# Minibinder mutants against the Listeria seeligeri M4 family metallopeptidase

Target, M4 family metallopeptidase: GEVYDYYKNIHQQESLDGRGGDINSFVNYGVDCNNAYWDGEVIIFGDGDKKNYKPFSGAKDIVAHELTHAVIQYSAKLDYQGQSGALNESFADIFGYFIAPNNWLIGEDVCIRGVKDEMVRSIKEPDKYNQAAHMDEYASLSITEDDDWGGIHYNSGIPNKAAYNTIVKIGKKKAERVYFRALFYYLTSQSQFIDAKNALHQAAKDLYGEEVAGKIAEAWLD

Starting binder: QSFEELFEELMGYPSEDLRDFIKWLKEIAPEMGIPSEYAGLTEEDLKNMSKEELIQVIFDLLQALQ

Predicted structure:
Amino acid sequence: GEVYDYYKNIHQQESLDGRGGDINSFVNYGVDCNNAYWDGEVIIFGDGDKKNYKPFSGAKDIVAHELTHAVIQYSAKLDYQGQSGALNESFADIFGYFIAPNNWLIGEDVCIRGVKDEMVRSIKEPDKYNQAAHMDEYASLSITEDDDWGGIHYNSGIPNKAAYNTIVKIGKKKAERVYFRALFYYLTSQSQFIDAKNALHQAAKDLYGEEVAGKIAEAWLD
Amino acid sequence: QSFEELFEELMGYPSEDLRDFIKWLKEIAPEMGIPSEYAGLTEEDLKNMSKEELIQVIFDLLQALQ
């Protein structure tokens, strides 16, 4: 809609300018730019308010997050709603960590303090960053844009927490291969959290045997 | 997502990040799933590519792994 078209226009201007920073990262961080534009250096909101944002070059985890949506379209094609949508978002965050393993936070480097704290996600501690960390916290919201297609950015904390537990138990090198295999060979467009647990278990068994697969099951019990 | 939609999205990202993504994808993907023309790509090869060429590599890799 309008927001997408606005960010696309800003994006093309900055790309032609060659100055760095990706306007797409503002969309990913949830910054409201309905009345905003890029003047070549700063974002100007419709009332003339200027915000100094860091260049996007330090937001590699966010770029990897968005690139992973492309990977998903060439593999499981997880629907962007409900549990499947939460998995879609979770894989994007997790692959962001795999590609840029600086810390367990996604999106911390871009926005001014305050706004950033509300938009930042944590794979390790999603419940400290306004996300669910356990099924008891699952938000049963409508499948509408106003309700974030079933709360997919909130509910993605649940599989994110399981991914944190997995990475701690089996290490990053094994985890990224297990997750990649599950995404390409076992998950489908309507996969739910239980399907993801089973897919990751099977992928781990295929690659590393029963012991590693058992650790996946343990990671997903929380 | 059409090729044109994905292309426009990827054009907005720094070339360094596209190169890092290609390197990561080649590292984690099954060896038999990587097209032979890309199996030998070096970091120097990637640095000499335009953004449009990097995006084409990403498409070719994703299509081959599909």

All structures and binding effects described here were inferred by computation, and none was observed in an experiment.

## Tyrosine in place of Glu8, lysine in place of Phe21

Computed binding went down sharply, and the starting design remained the baseline. The mutant could not be placed reliably on the target. Binder Glu8 had made no lasting contact, but Phe21, in helix 2, had rested against target Leu67, Val71 and Ile99. Putting a charge into that hydrophobic patch was the likelier cause.

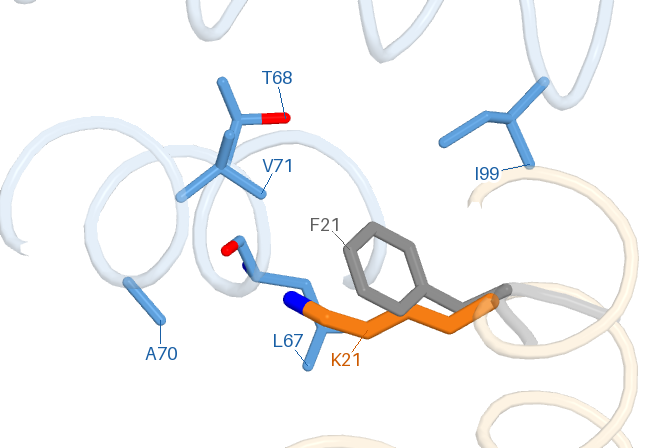
Lysine (orange) in place of Phe21 (gray) near target Leu67, Val71 and Ile99 (blue), with the mutant overlaid on the earlier pose. In every panel, a dashed line is a polar contact in that particular model; the text counts only contacts that most of the models share.

## Asparagine in place of Ser2, isoleucine in place of Asp17

This mutant outperformed the baseline in silico and replaced it. Binder position 2 stayed clear of the target. In helix 2, Asp17 had lain against target Val63; isoleucine also reached Ala64, and probably suited these nonpolar neighbors better. The binder shifted, bringing its Pro14 onto target Phe56 but breaking the hydrogen bond from its Trp24 to target Glu176.

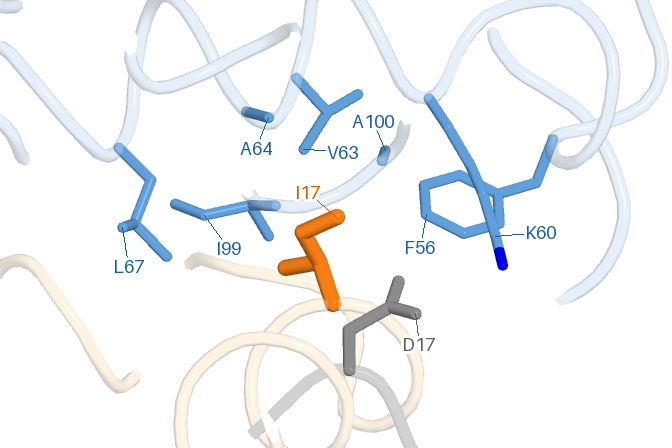
Isoleucine in place of Asp17, beside target Val63 and Ala64.

## Asparagine in place of Gly12, aspartate in place of Ile17, phenylalanine in place of Trp24

The mutant underperformed badly in silico and was dropped, with no dependable pose. Binder Gly12 had only grazed target Asp22. The other mutations returned a charge to the Val63 patch and shrank the helix 2 ring that had covered target Phe95, Phe98, Ile99, Glu176 and Phe180. Either could have been costly.

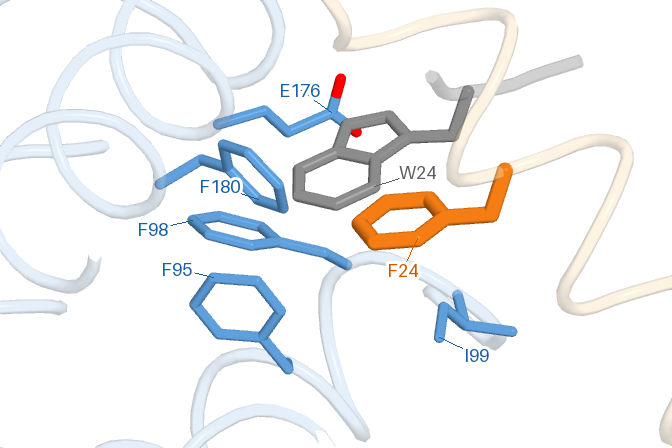
Phenylalanine in place of Trp24, with target Phe95, Phe98 and Phe180.

## Phenylalanine in place of Tyr13, aspartate in place of Glu31

Computed binding went up, making this the new baseline. Both positions lay in binder loops. Phe13 kept tyrosine's contacts with target Val63, Glu66 and Leu67 without its hydrogen bonds to the backbone, while Asp31 gave up a salt bridge to target Arg177. Those losses did not explain the gain, although binder Trp24 recovered its bond to Glu176.

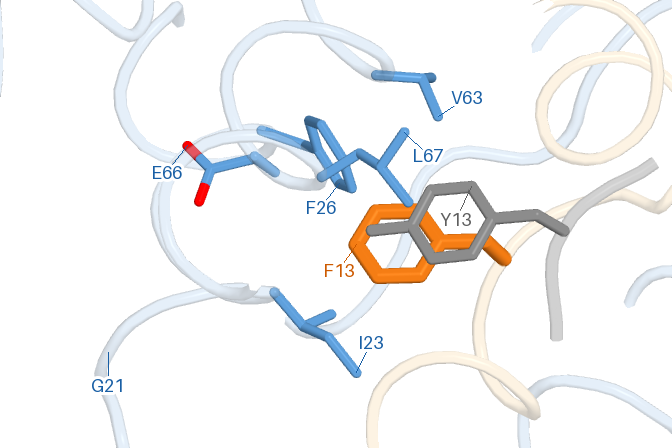
Phenylalanine in place of Tyr13, against target Val63, Glu66 and Leu67.

## Tryptophan in place of Asn2, glutamate in place of Asp20

With these mutations computed binding went down, so neither was kept. Binder Trp2 settled on target Tyr74, which asparagine had only brushed. In helix 2, however, the longer Glu20 lost aspartate's salt bridge to target Lys60, which may have outweighed the added packing.

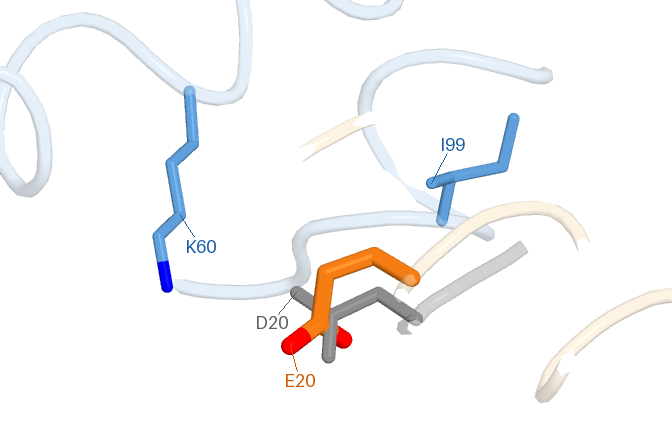
Glutamate in place of Asp20, near target Lys60 and Ile99.

## Methionine in place of Trp24, lysine in place of Ile28

Computed binding went down steeply, no credible pose emerged, and the baseline stood. Methionine lacked the broad ring and hydrogen bond donor of binder Trp24. One turn along the helix, Ile28 had touched target Glu176, Arg177 and Phe180, and lysine plausibly clashed with the arginine's positive charge.

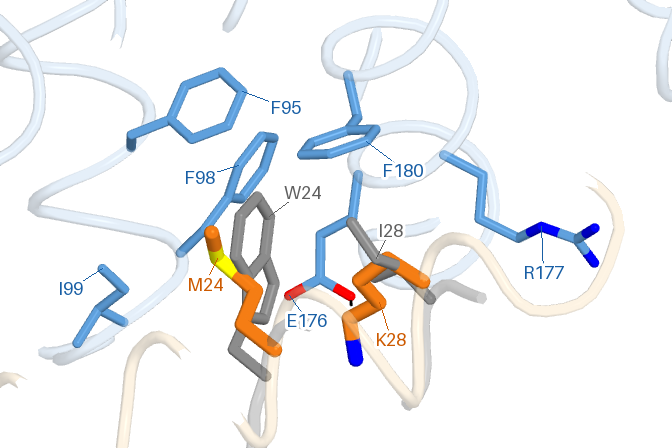
Methionine in place of Trp24 and lysine in place of Ile28, with target Phe95, Glu176, Arg177 and Phe180.

## Phenylalanine in place of Leu6, serine in place of Asp20

The pair outperformed the baseline in silico and was carried forward. In helix 1, Phe6 met target Ala70 and Tyr74 as leucine had, perhaps more fully with its larger ring. Ser20 exchanged the salt bridge to target Lys60 for a hydrogen bond. Binder Phe59, Leu62 and Gln63, in helix 5, also gained contact with Tyr74.

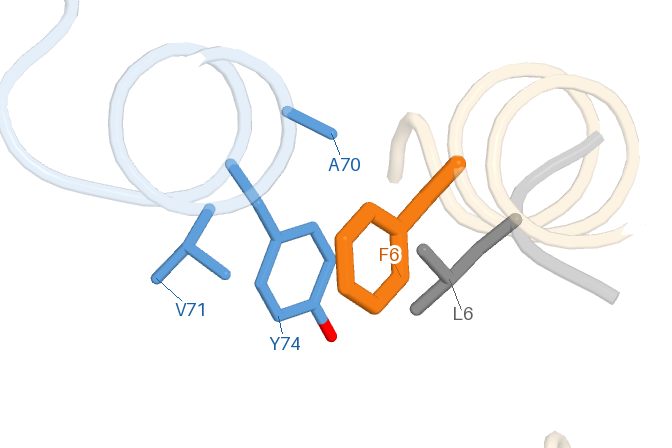
Phenylalanine in place of Leu6, beside target Ala70, Val71 and Tyr74.

## Arginine in place of Ser20, lysine in place of Glu27

This mutant underperformed in silico and was set aside. Binder Arg20 put a positive charge against target Lys60, where serine had formed a hydrogen bond. Glu27 had been marginal to the interface; Lys27 formed a salt bridge with target Glu176 but also approached target Lys172. Repulsion probably dominated.

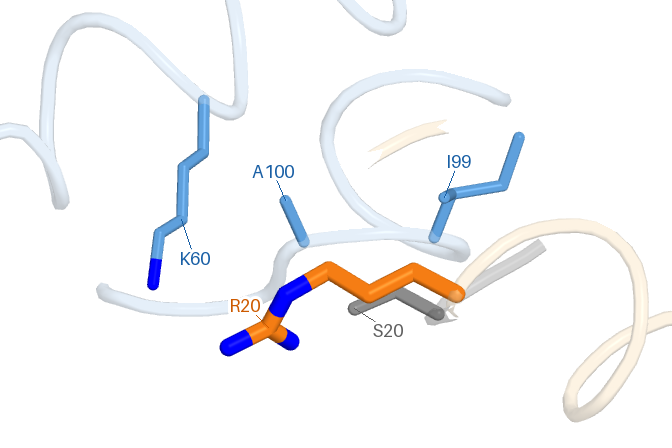
Arginine in place of Ser20, next to target Lys60.

## Serine in place of Phe6, leucine in place of Phe13

Computed binding went down by a wide margin, leaving the baseline unchanged. Binder Ser6 lost target Tyr74 and scarcely reached Ala70, while Leu13 kept target Val63 and Leu67 but lost Glu66. The smaller side chains apparently covered too little of this target helix.

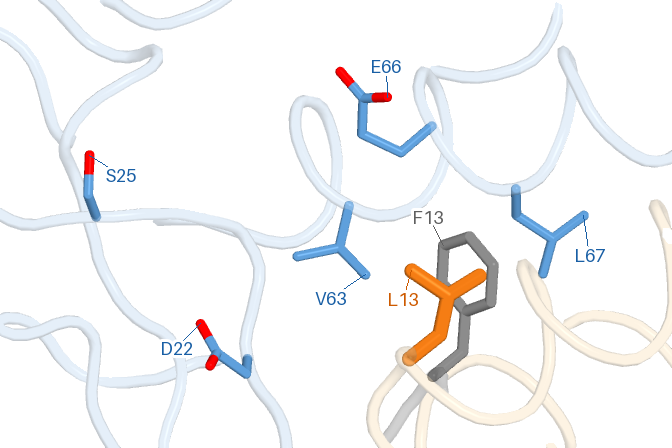
Leucine in place of Phe13, near target Val63, Glu66 and Leu67.

## Tryptophan in place of Phe13, aspartate in place of Ile28

In silico the mutant underperformed severely, had no trustworthy pose and was discarded. Tryptophan may have been too bulky for the site binder Phe13 occupied by target Val63 and Leu67. Asp28 replaced a hydrophobic contact on target Phe180 with a charge that Glu176 could repel.

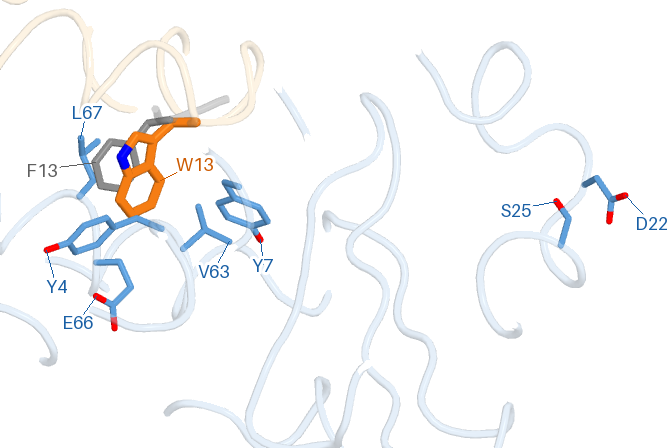
Tryptophan in place of Phe13, with target Val63, Glu66 and Leu67.

## Leucine in place of Phe13, phenylalanine in place of Leu18, serine in place of Phe21

Computed binding again went down heavily, without a reliable pose, and the baseline held. Binder Phe13 and Phe21 had both pressed on target Leu67. A new ring at position 18, where leucine had only skimmed Leu67, seemingly could not make up for losing them.

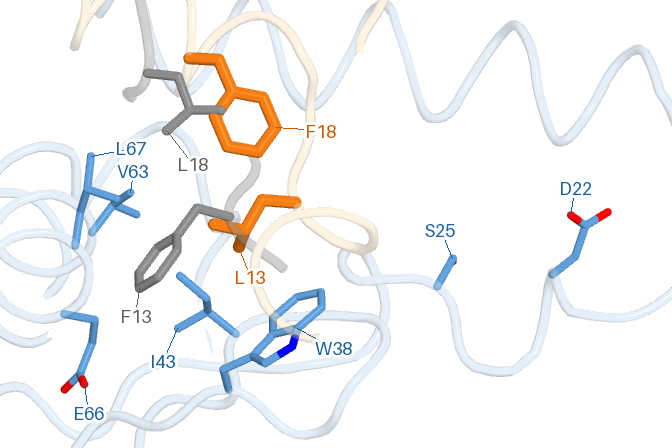
Leucine in place of Phe13 and phenylalanine in place of Leu18, around target Val63 and Leu67.

## Isoleucine in place of Phe13, tyrosine in place of Trp24

The mutant greatly underperformed the baseline in silico and was not kept. Binder Ile13 held only target Val63, losing Glu66 and Leu67. Tyr24 preserved the hydrogen bond to target Glu176 but missed Phe180, and the pose moved. That bond alone did not appear sufficient.

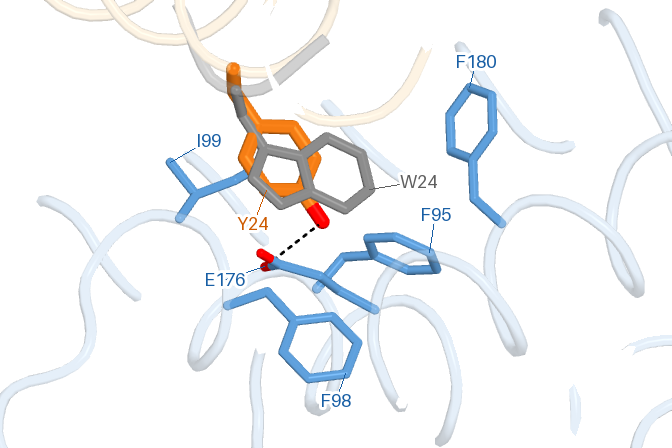
Tyrosine in place of Trp24, among target Phe95, Phe98, Glu176 and Phe180.

## Tyrosine in place of Phe13, phenylalanine in place of Trp24

Computed binding went down, and both mutations were left behind. Binder Tyr13 kept its packing and bonded to the backbone of target Glu66. Phe24 retained target Phe95, Phe98 and Ile99 but lost Phe180 and the Glu176 hydrogen bond. Contacts pointed to position 24, though the earlier baseline with Tyr13 had also been improved upon.

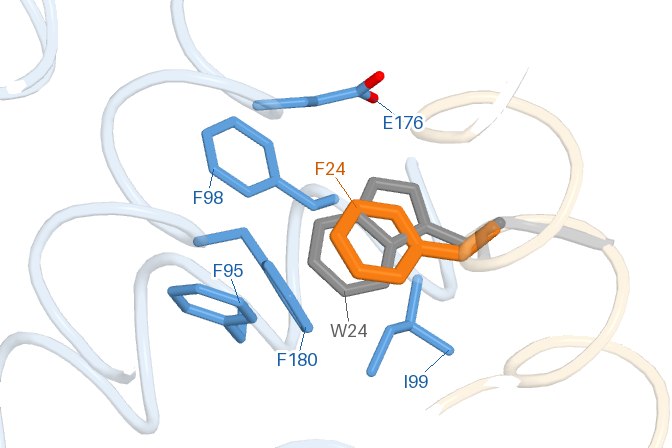
Phenylalanine in place of Trp24 near target Glu176 and Phe180, with the old binder overlaid on the new pose.

## Aspartate in place of Phe3, asparagine in place of Gly12

Here computed binding went up, and the mutant became the baseline. In helix 1, Phe3 had made no stable contact, whereas Asp3 formed a hydrogen bond with target Tyr74, a plausible source of the gain. Asn12 stayed off the target. Binder Asn2 gained a bond to target Lys77, while binder Gln63 lost its bond to Tyr74.

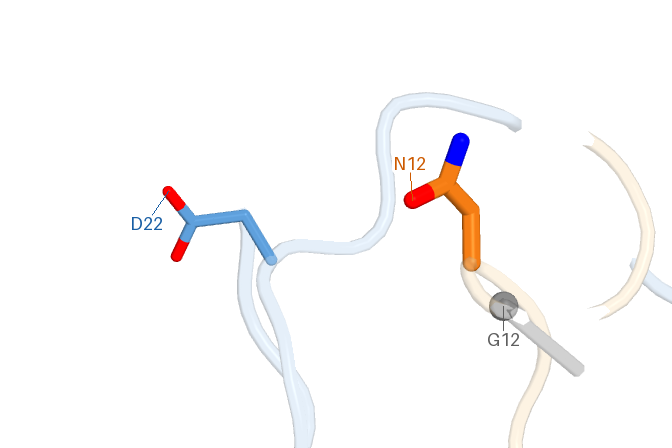
Asparagine in place of Gly12, with target Asp22.

## Leucine in place of Ile28, methionine in place of Phe59, isoleucine in place of Leu62

These mutations together outperformed the baseline in silico and were adopted. Binder Leu28 still lay against target Glu176, Arg177 and Phe180, but lost a backbone hydrogen bond to Arg177. In helix 5, Met59 largely withdrew from target Tyr74, and Ile62 kept Tyr74 and Phe184 but lost Phe180. The contacts offered no clear reason for the improvement.

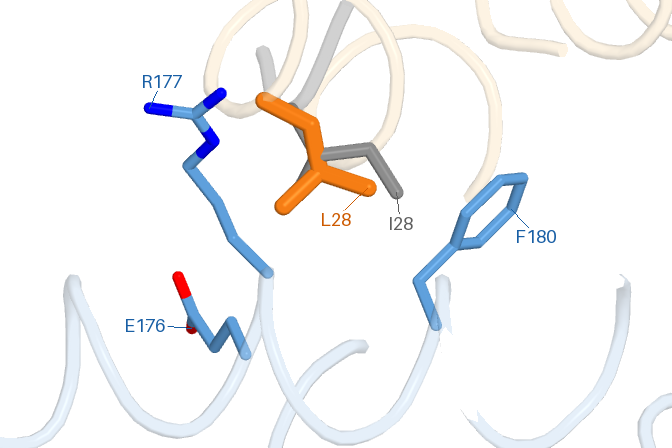
Leucine in place of Ile28, against target Glu176, Arg177 and Phe180.

## Methionine in place of Glu9, glutamine in place of Ser20

Computed binding stayed about level, so the baseline was retained. In helix 1, Met9 kept target Ala70 and added Gln73. Gln20 maintained the hydrogen bond to target Lys60 and added one to the Ile99 backbone. The extra contacts brought no evident net benefit.

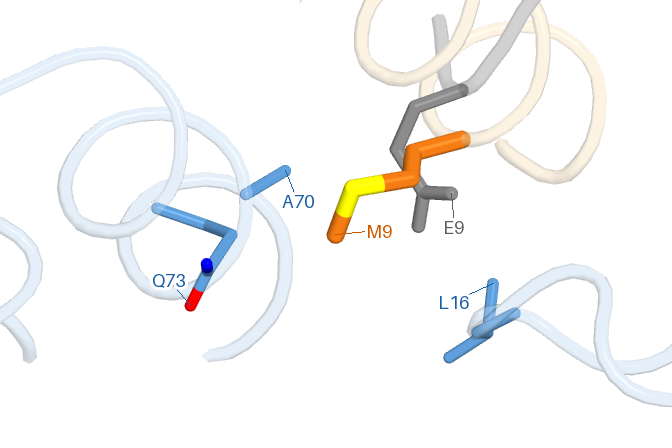
Methionine in place of Glu9, near target Ala70 and Gln73.

## Tyrosine in place of Glu16, arginine in place of Met32

The mutant roughly matched the baseline in silico and was not adopted. In helix 2, Tyr16 extended glutamate's contact with target Phe56 to Lys60 and Val63, but binder Pro14 lost target Trp38 and binder Ile17 lost Phe56, possibly cancelling the gain. Loop position 32 remained away from the target.

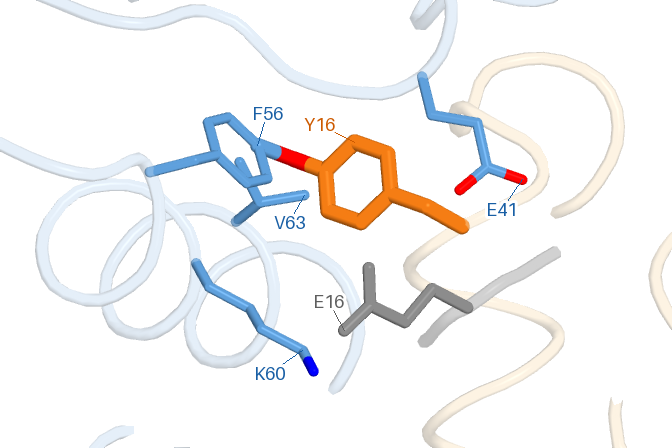
Tyrosine in place of Glu16, beside target Phe56, Lys60 and Val63.

## The resulting design

The best design was the baseline that gained Leu28, Met59 and Ile62, and it far outperformed the starting binder in silico, with a confidently modelled interface.

Final binder: QNDEEFFEELMNFPSEILRSFIKWLKELAPDMGIPSEYAGLTEEDLKNMSKEELIQVIMDLIQALQ

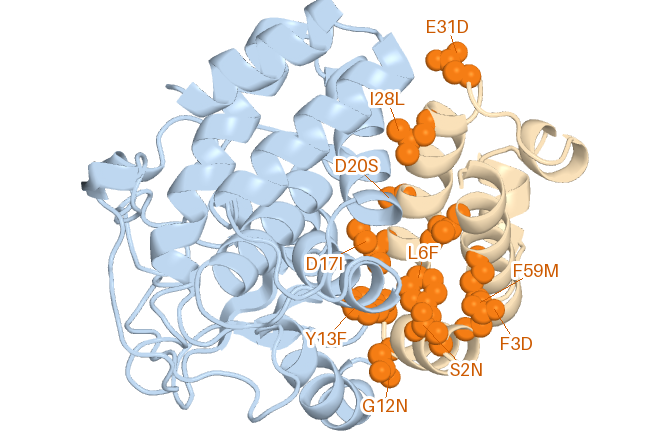
The final complex, with the target pale blue, the binder pale orange and side chains differing from the start as orange spheres.

## What the predictions favored

Mutations always came in groups, so preferences at single positions were inferred. The predictions favored aromatic binder residues along the target's Val63 to Tyr74 stretch: Phe6 on Ala70 and Tyr74, Phe13 on Glu66 and Leu67, and Phe21 on Leu67, Val71 and Ile99. Binder Trp24 spanned target Phe95, Phe98 and Phe180 while bonding to Glu176, and every mutant replacing it underperformed.

Aliphatic side chains suited binder position 17 by target Val63, position 28 by Phe180 and position 62 by Tyr74 and Phe184. Small polar ones served at the edges, with binder Asp3 bonding to target Tyr74 and Ser20 to Lys60.

The predictions argued against charges at binder positions 17, 21 and 28, arginine at 20, serine at 6 or 21, and aliphatic residues or tryptophan at 13.